# Fitting a minibinder to a flavin-dependent thymidylate synthase

How does a small protein cover an oily surface that has charges all around it? This site on the flavin-dependent thymidylate synthase of Tropheryma whipplei sets leucines and a phenylalanine beside arginines, a glutamate and a histidine. A binder has to displace water from the first group while leaving the second with water or other polar partners.

The target sequence is: MFFVMDPVFLSEITVELVKHSASDSDVVFSARVSTLGSFVAVTDCLSNRDIGLITFLMRERHGSPFEHSHMTFRISAPIFVFREFMRHRIASYNEESGRYKNLDPVFYIPDEKRKLVQIGAPGAYKFEEGTSEQYGLLIEEMKELSLAAYDTYKRLLACGIAREVARMILPLNLYSTMYVTINARSLMNFLSVRTSRANSAFHSYPQREIELCADRIEEIWKGLMPETHAAFEKQGRVAP

The starting binder, 73 residues long, is: SEYKFKKPSKDASEEEKYKFMKEFYDKYQEIMLDDDFDDEDVEEALESFDKMLDYFFGDGDNDEDEEFPLPKK

A model of the two together, with the target as the first chain:
């Protein structure tokens, strides 16, 4: 077996839109469908009436019109992020397999601004930046163990041990790729829990790394459904 | 026969306006989801819904109607 890649340590998470069927017009259309099969012409240009309808549906928590917009994302992130992401059950997930190919030595390390220390009392916990010494220790240990684990992975493969067995010794900060398909209503549930915003009606305390993923997803979604996103923001980031 | 929803004053509170819209929308959905209503009933409900939305979110009063009708079974 050949390993052509030197170990890489990254602090970034990437999200790419693969495909979608998502628009503000889909929300308007969905609110007008009957069991007899309603026919309503939907234009590219949203009227004030259409924007008002989206706002009303959001405020009054009528969720079904938002379930017909779907997006598929390709996400590159460490494995521990995907474990948290998959707790959101109303979505479809496919993770790239380490059973059929060698895993690349790409490992997550937090950047210097990642808050490392939790302080305070129950109900008032805060995260603060660590000292230079704390950060230095964390990075040294993470790099040392990641490299040692990957060297062991390579030795196990060279001895003829199967990929699905050899990968068991790899750490959770190893990068992988996941495809996720999610509708707009479910996405709003995900964002309400996995982002922290001043205007949120219910504040959340997500792990920073999944929040980075959520932030990038929200930016993409806002581009696809700007009026729906504006209504979500206006209503305190509570899913309908 | 028809349900007749008296439109609230434009001076009504935001809460009163949204309460009206919720009550109207609930009845509207019953019509759209019930096989007992024919195409003419559905079309009437859609037209009334659009008028209600124009009243609350549109650029002004398109007519002087006092009510927004919805069909009854």
């Amino acid at each position: 077996m050949f390993f052509v890649m030197d170990p890489v340590f990254l602090s970034e998470i990437t999200v790419e839109l693969v495909k979608h069927s998502a628009s503000d017009s889909d929300v308007v259309f969905s609110a007008r469908v009957s069991t007899l099969g309603s026919f309503v012409a939907v234009t590219d240009c949203l009227s004030n009436r259409d924007i008002g309808l989206i706002t009303f549906l959001m405020r009054e928590r009528h969720g079904s019109p938002f379930e017909h917009s779907h997006m598929t994302f390709r996400i590159s992130a460490p494995i521990f992020v995907f474990r948290e992401f998959m707790r959101h059950r109303i979505a479809s997930y496919n993770e790239e397999s380490g059973r059929y190919k060698n895993l690349d030595p790409v490992f997550y390390i937090p950047d210097e601004k990642r808050k490392l220390v939790q302080i305070g009392a129950p109900g008032a916990y805060k995260f603060e930046e660590g000292t230079s010494e704390q950060y230095g220790l964390l990075i040294e240990e993470m790099k040392e163990l990641s490299l040692a684990a990957y060297d062991t992975y390579k030795r196990l493969l060279a001895c003829g041990i199967a990929r699905e067995v050899a990968r068991m010794i790899l750490p959770l900060n190893l990068y992988s790729t996941m495809y996720v398909t999610i509708n707009a209503r479910s996405l709003m549930n995900f964002l309400s829990v996995r982002t922290s915003r001043a205007n949120s009606a219910f504040h959340s305390y997500p792990q920073r790394e999944i929040e980075l993923c959520a932030d990038r997803i929200e930016e993409i979604w806002k581009g696809l459904m700007p009026e729906t996103h504006a209504a979500f923001e206006k209503q305190g980031r509570v899913a309908p | 026969s028809e349900y007749k929803f008296k439109k609230p004053s434009k001076d009504a509170s935001e809460e009163e306006k949204y309460k009206f819209m919720k009550e109207f929308y609930d009845k509207y959905q019953e019509i759209m989801l019930d096989d007992d209503f024919d195409d003419e009933d559905v079309e009437e409900a859609l037209e009334s819904f659009d008028k209600m939305l124009d009243y609350f979110f549109g650029d002004g009063d398109n007519d002087e109607d006092e009510e927004f009708p919805l069909p009854k079974k």

Two binder helices face the site. The first runs from the target's Phe56 to the loop around its Thr35, while the second lies against the target's Arg32, Arg49 and Leu53. Each step alters the best design so far, called the parent. All structures and shifts in binding here come from a model's assessment of predicted interfaces, not from measurement.

## Along the target helix from Arg49 to Glu60

What does Y25S do to a first-helix tyrosine that rests against the target's Phe56, Leu57 and His62? The change is computed to be strongly unfavorable, and the model can no longer place the binder reliably. Serine keeps a hydroxyl but is probably far too short to cover the surface that the ring spans.

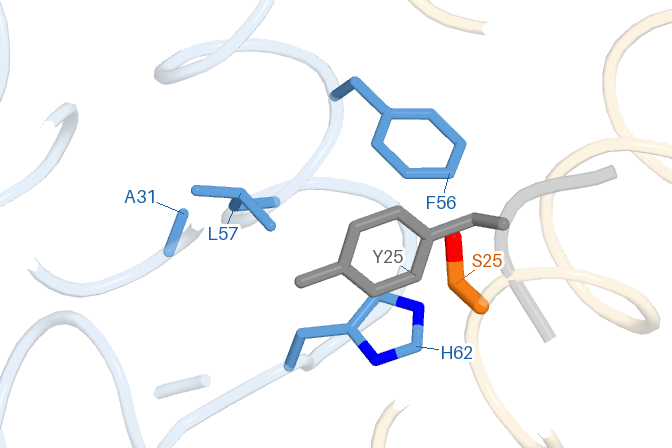
Y25S is shown with the old side chain in gray, the new one in orange, and target Ala31, Phe56, Leu57 and His62 in blue. These views use one predicted model apiece and draw its polar contacts as dashes; the text goes by what most predictions agree on, which may be fewer bonds.

How does serine fare on the second helix, where F57S replaces a ring lying over the target's Gly52? This too comes out as highly unfavorable in the calculation, with no dependable bound arrangement. Glycine leaves a hollow on a helix surface, which a broad ring plausibly fills better than serine.

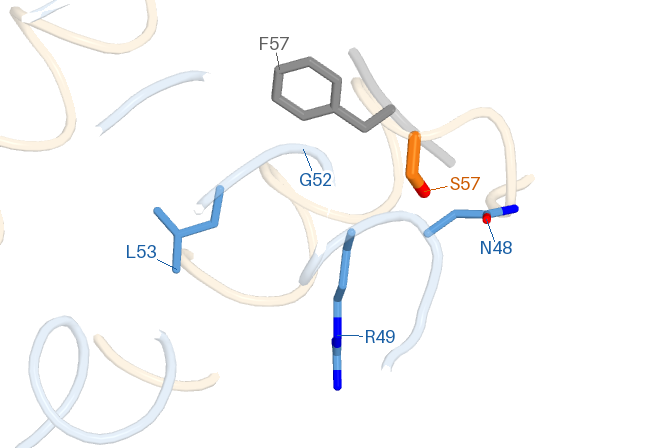
F57S appears beside target Asn48, Arg49, Gly52 and Leu53.

What happens when F37Y and D54Y arrive together? The binder's Phe37, in a loop, grazes target Leu36, while its Asp54, on the second helix, forms a salt bridge with target Arg49. The pair is computed to be neutral and is not kept. Tyr37 makes no lasting contact, and Tyr54 leans on Arg49 without the charge pairing. That packing may compensate, but the two changes cannot be judged separately.

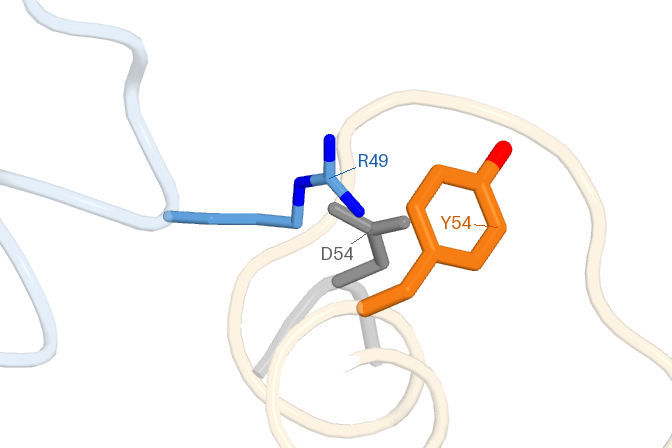
D54Y is drawn with target Arg49.

Does K10S matter, at a binder loop lysine that has no stable contact with the target? Predicted binding is essentially unchanged, so the parent stays. The serine is just as detached, and a few new contacts elsewhere bring no evident benefit.

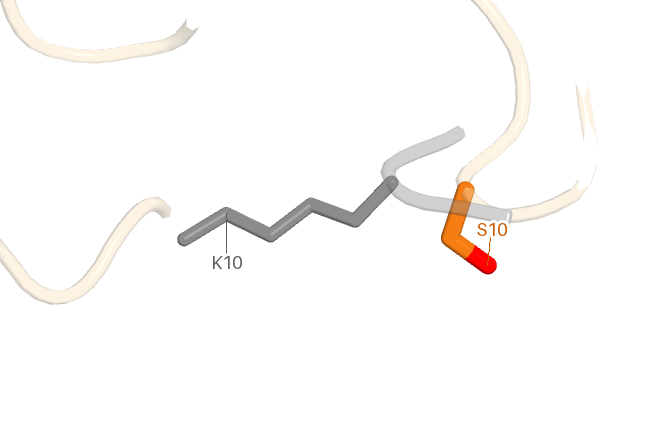
K10S is shown with no target residue near enough to draw.

Can valine stand in for the second-helix phenylalanine that presses on target Leu53? F49V is computed to be very unfavorable, and the binder's placement becomes uncertain. Being hydrophobic is apparently not enough here: valine has less reach and also suits a helix less well.

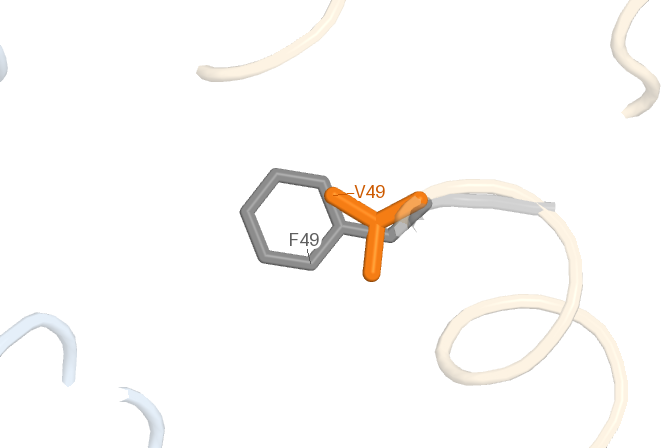
F49V is shown with the old binder overlaid on the new pose and no target residue within drawing range.

What about M21W, which enlarges a first-helix methionine sitting against target Phe56? The model finds it unfavorable, though less severely than F49V. There is no trustworthy complex to inspect, but a rigid tryptophan may crowd a space that flexible methionine can adapt to.

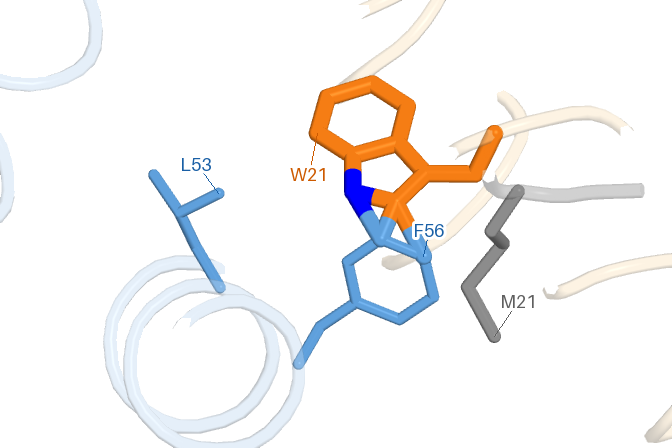
M21W is drawn with target Leu53 and Phe56.

## The edges near target Thr35 and Asn48

What follows when L33E puts a charge at the end of the first helix, where leucine touches target Thr35? The change is computed to be favorable, and this design becomes the parent. Glu33 holds no steady contact with the target, so no new bond accounts for the gain. Perhaps this edge position simply suits a water-loving side chain better than an oily one.

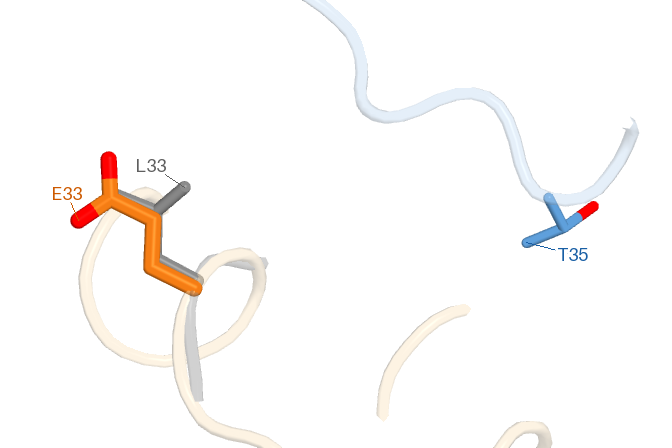
L33E appears with target Thr35.

How much does the first helix's Tyr28 contribute, given that it only brushes target Ala31 and Arg32 in this parent? Trimming it with Y28A is neutral in the prediction, and the tyrosine stays. Alanine loses touch with the target and the binder shifts, bringing its Met32 against target Thr35 and Leu36. Such new contacts may offset those lost.

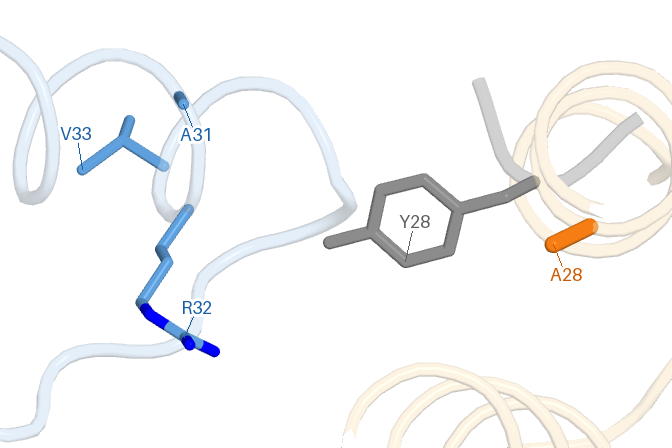
Y28A is shown near target Ala31, Arg32 and Val33.

At the other edge, what does D59Q do to a binder loop aspartate that lightly meets target Asn48? The computed effect is negligible, and the change is dropped. Glutamine makes the same glancing contact, suggesting that the negative charge matters little here.

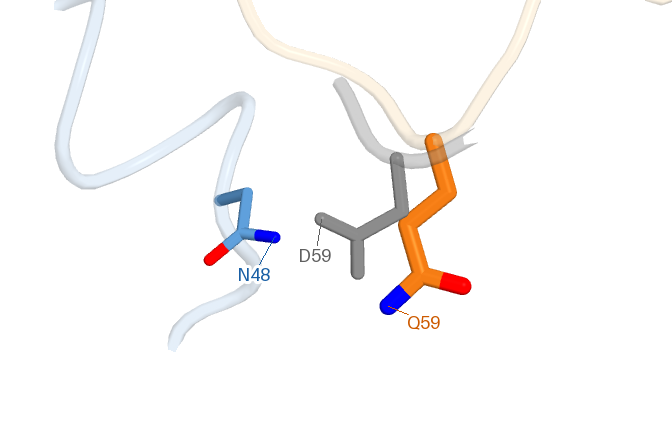
D59Q is drawn beside target Asn48.

Does extra reach count in V42L, where the second-helix valine has no regular target partner? The variant is computed to be about level with the parent, which is retained. Leucine does reach target Ser38, but a small polar residue probably offers it little oily surface to bury.

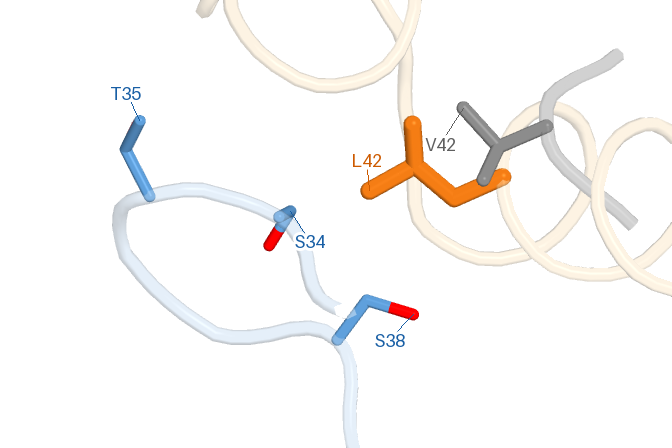
V42L appears with target Ser34, Thr35 and Ser38.

## Beside target Glu60 and His62

What comes of reversing a charge with K22D, at a first-helix lysine that skims target Phe56 and Glu60? The result is computed to be strongly favorable, and Asp22 joins Glu33 in the parent. The aspartate hydrogen-bonds to target His62 and sits against Glu60. Two nearby acids would ordinarily repel, so the likely reading is that the histidine bond outweighs that cost.

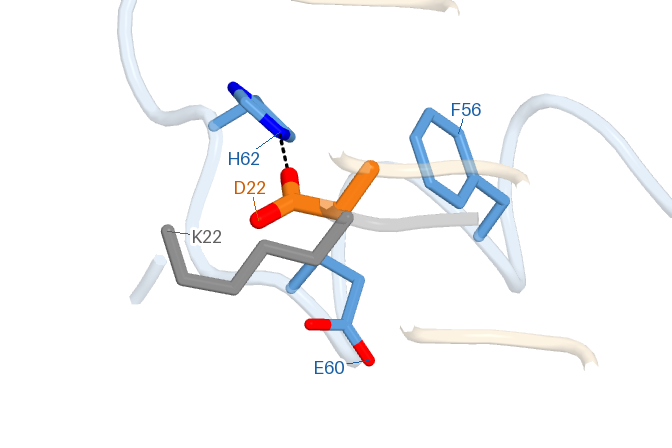
K22D is shown with target Phe56, Glu60 and His62.

And if D22M removes that aspartate, with both its bond to target His62 and its charge beside Glu60? The model rates this as strongly unfavorable, so Asp22 stays. Methionine makes only faint contact with target Phe56, Glu60 and His62. Since both lysine and methionine fall well short, the advantage seems to lie in aspartate's own interactions more than in shedding a positive charge.

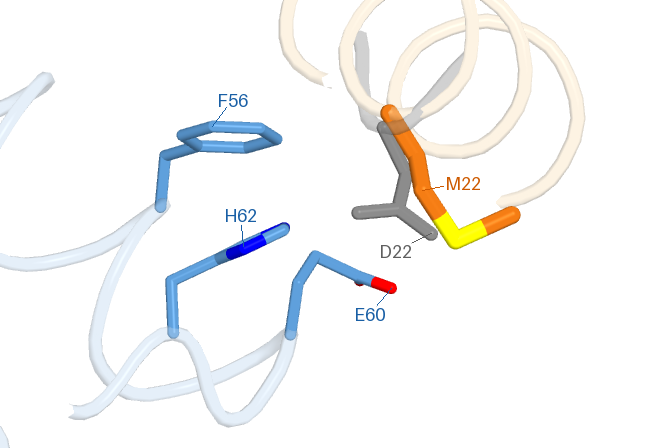
D22M is drawn among target Phe56, Glu60 and His62.

## Around the target's Thr35 loop and Arg59

How does M32Q play out, when the first-helix methionine lies on target Ser34 and hydrogen-bonds through its backbone to target Thr35? It is computed to be neutral and is not carried forward. Glutamine forms hydrogen bonds with both residues, which may be an even trade for methionine's packing.

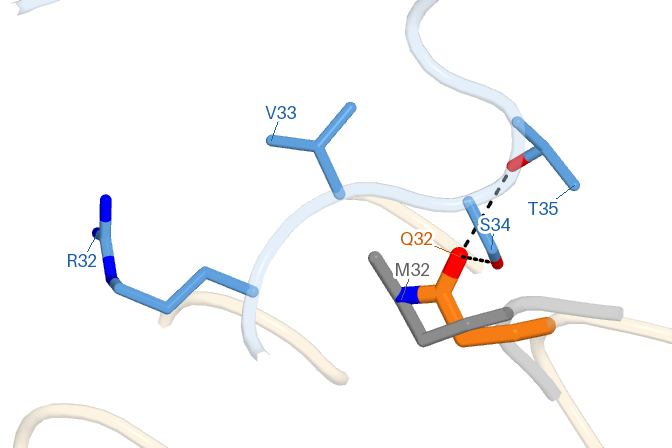
M32Q appears beside target Arg32, Val33, Ser34 and Thr35.

What is the effect of E14Q, which neutralizes a first-helix glutamate at the fringe of target Arg59? The computed effect is large and unfavorable. Gln14 has no persistent target contact, and packing rearranges around the target's Arg32 and Ser34. Losing a longer-range attraction to Arg59 could contribute, but the contacts do not explain so large a drop.

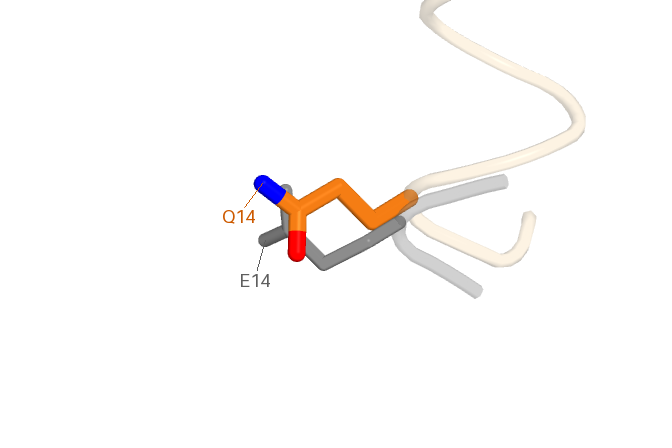
E14Q is shown without target residues, as none is close enough.

How do D38S and E43K fare as a pair? The binder's loop residue Asp38 just reaches target Leu36, while its second-helix Glu43 has no steady partner on the target. Together they are computed to be slightly favorable, and both enter the parent. Ser38 still only grazes Leu36, and Lys43 remains free. Reducing the binder's considerable negative charge might help, though neither change can be credited alone.

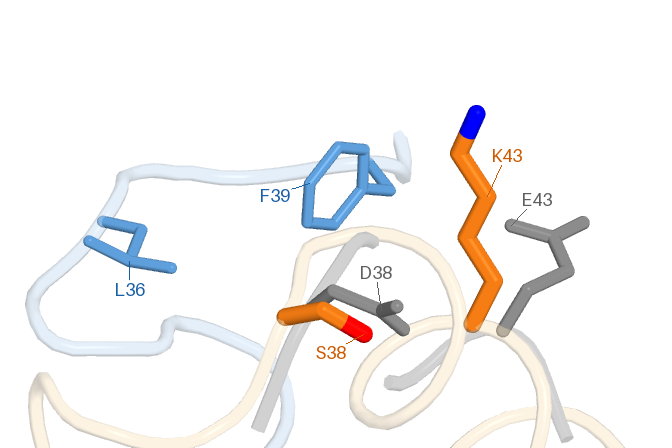
D38S and E43K are drawn with target Leu36 and Phe39.

Does the sign of the charge matter in E33K, where the binder's glutamate now lightly touches target Thr35? The prediction hardly moves, so Glu33 remains. Lysine meets Thr35 just as lightly. This suggests that the earlier gain comes from replacing leucine with a polar residue, whichever charge it carries.

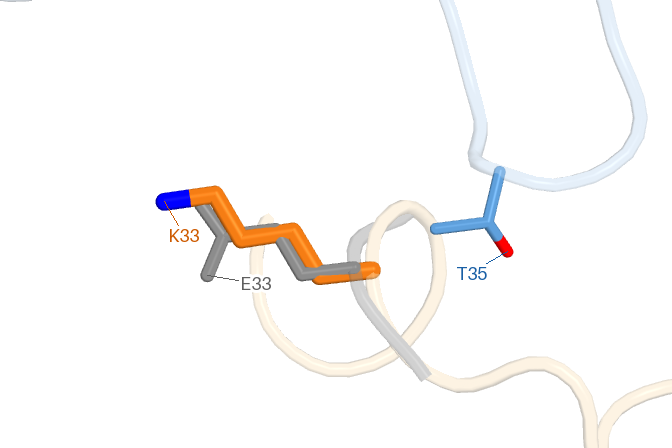
E33K is shown next to target Thr35.

What if D26L and D39L swap an acid on each helix for leucine, where the binder's Asp26 brushes target His62 and its Asp39 brushes target Leu36? The combination is computed to be neutral, leaving the parent in place. Leu26 settles against His62 and Leu39 against target Phe39. The added packing may be too exposed to count, or the two effects may cancel.

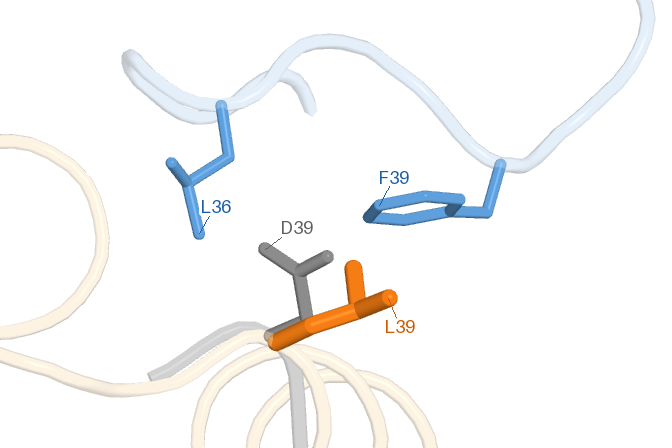
D39L appears with target Leu36 and Phe39.

What does Y18E do to the first-helix tyrosine that lies across target Phe56, Arg59 and Glu60? It is computed to be strongly unfavorable, and no reliable complex emerges. Glutamate could in principle pair with Arg59, but it probably gives up the ring's broad packing while bringing a like charge toward Glu60.

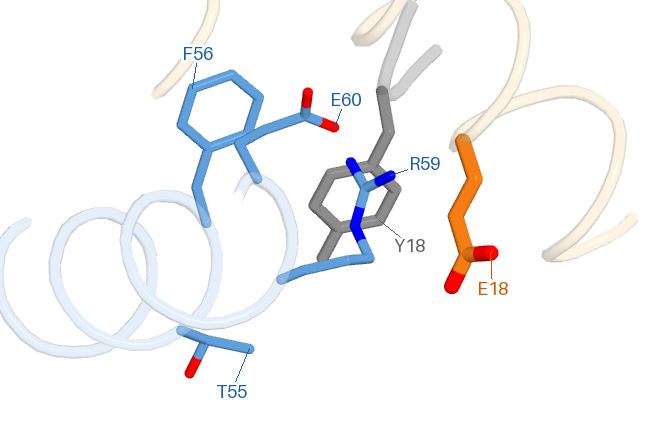
Y18E is drawn with target Thr55, Phe56, Arg59 and Glu60.

## The whole interface

The best design of the series carries K22D, L33E, D38S and E43K, and its predicted binding is far better than that of the start.

Its sequence is: SEYKFKKPSKDASEEEKYKFMDEFYDKYQEIMEDDDFSDEDVKEALESFDKMLDYFFGDGDNDEDEEFPLPKK

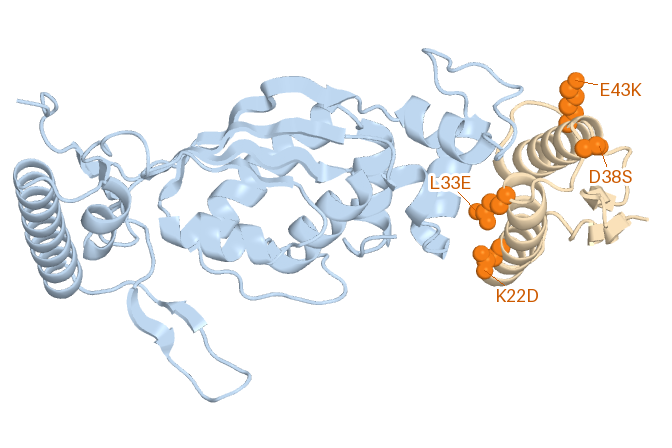
The final complex shows the target in pale blue, the binder in pale orange, and the side chains that differ from the start as orange spheres.

The predictions favor an aromatic core on the binder: Tyr18 and Tyr25 around target Phe56, Phe49 on target Leu53, and Phe57 over target Gly52. At binder position 21, they prefer flexible methionine to bulky tryptophan.

Around that core, they favor aspartate at binder position 22, within hydrogen-bonding reach of target His62, and glutamate over glutamine at position 14. The binder's Asp50 forms salt bridges with target Arg32 and Arg49, although no step tests it. At the rim, position 33 does well with either charge, and Ser38 with Lys43 adds a small joint benefit.

By these predictions, the changes to avoid are shrinking the core rings, trading one for a charge, and removing the acids at binder positions 14 and 22. Extra leucines along the edge add contacts without improving computed binding, so the favored design keeps its large hydrophobic side chains in the center and its rim largely polar.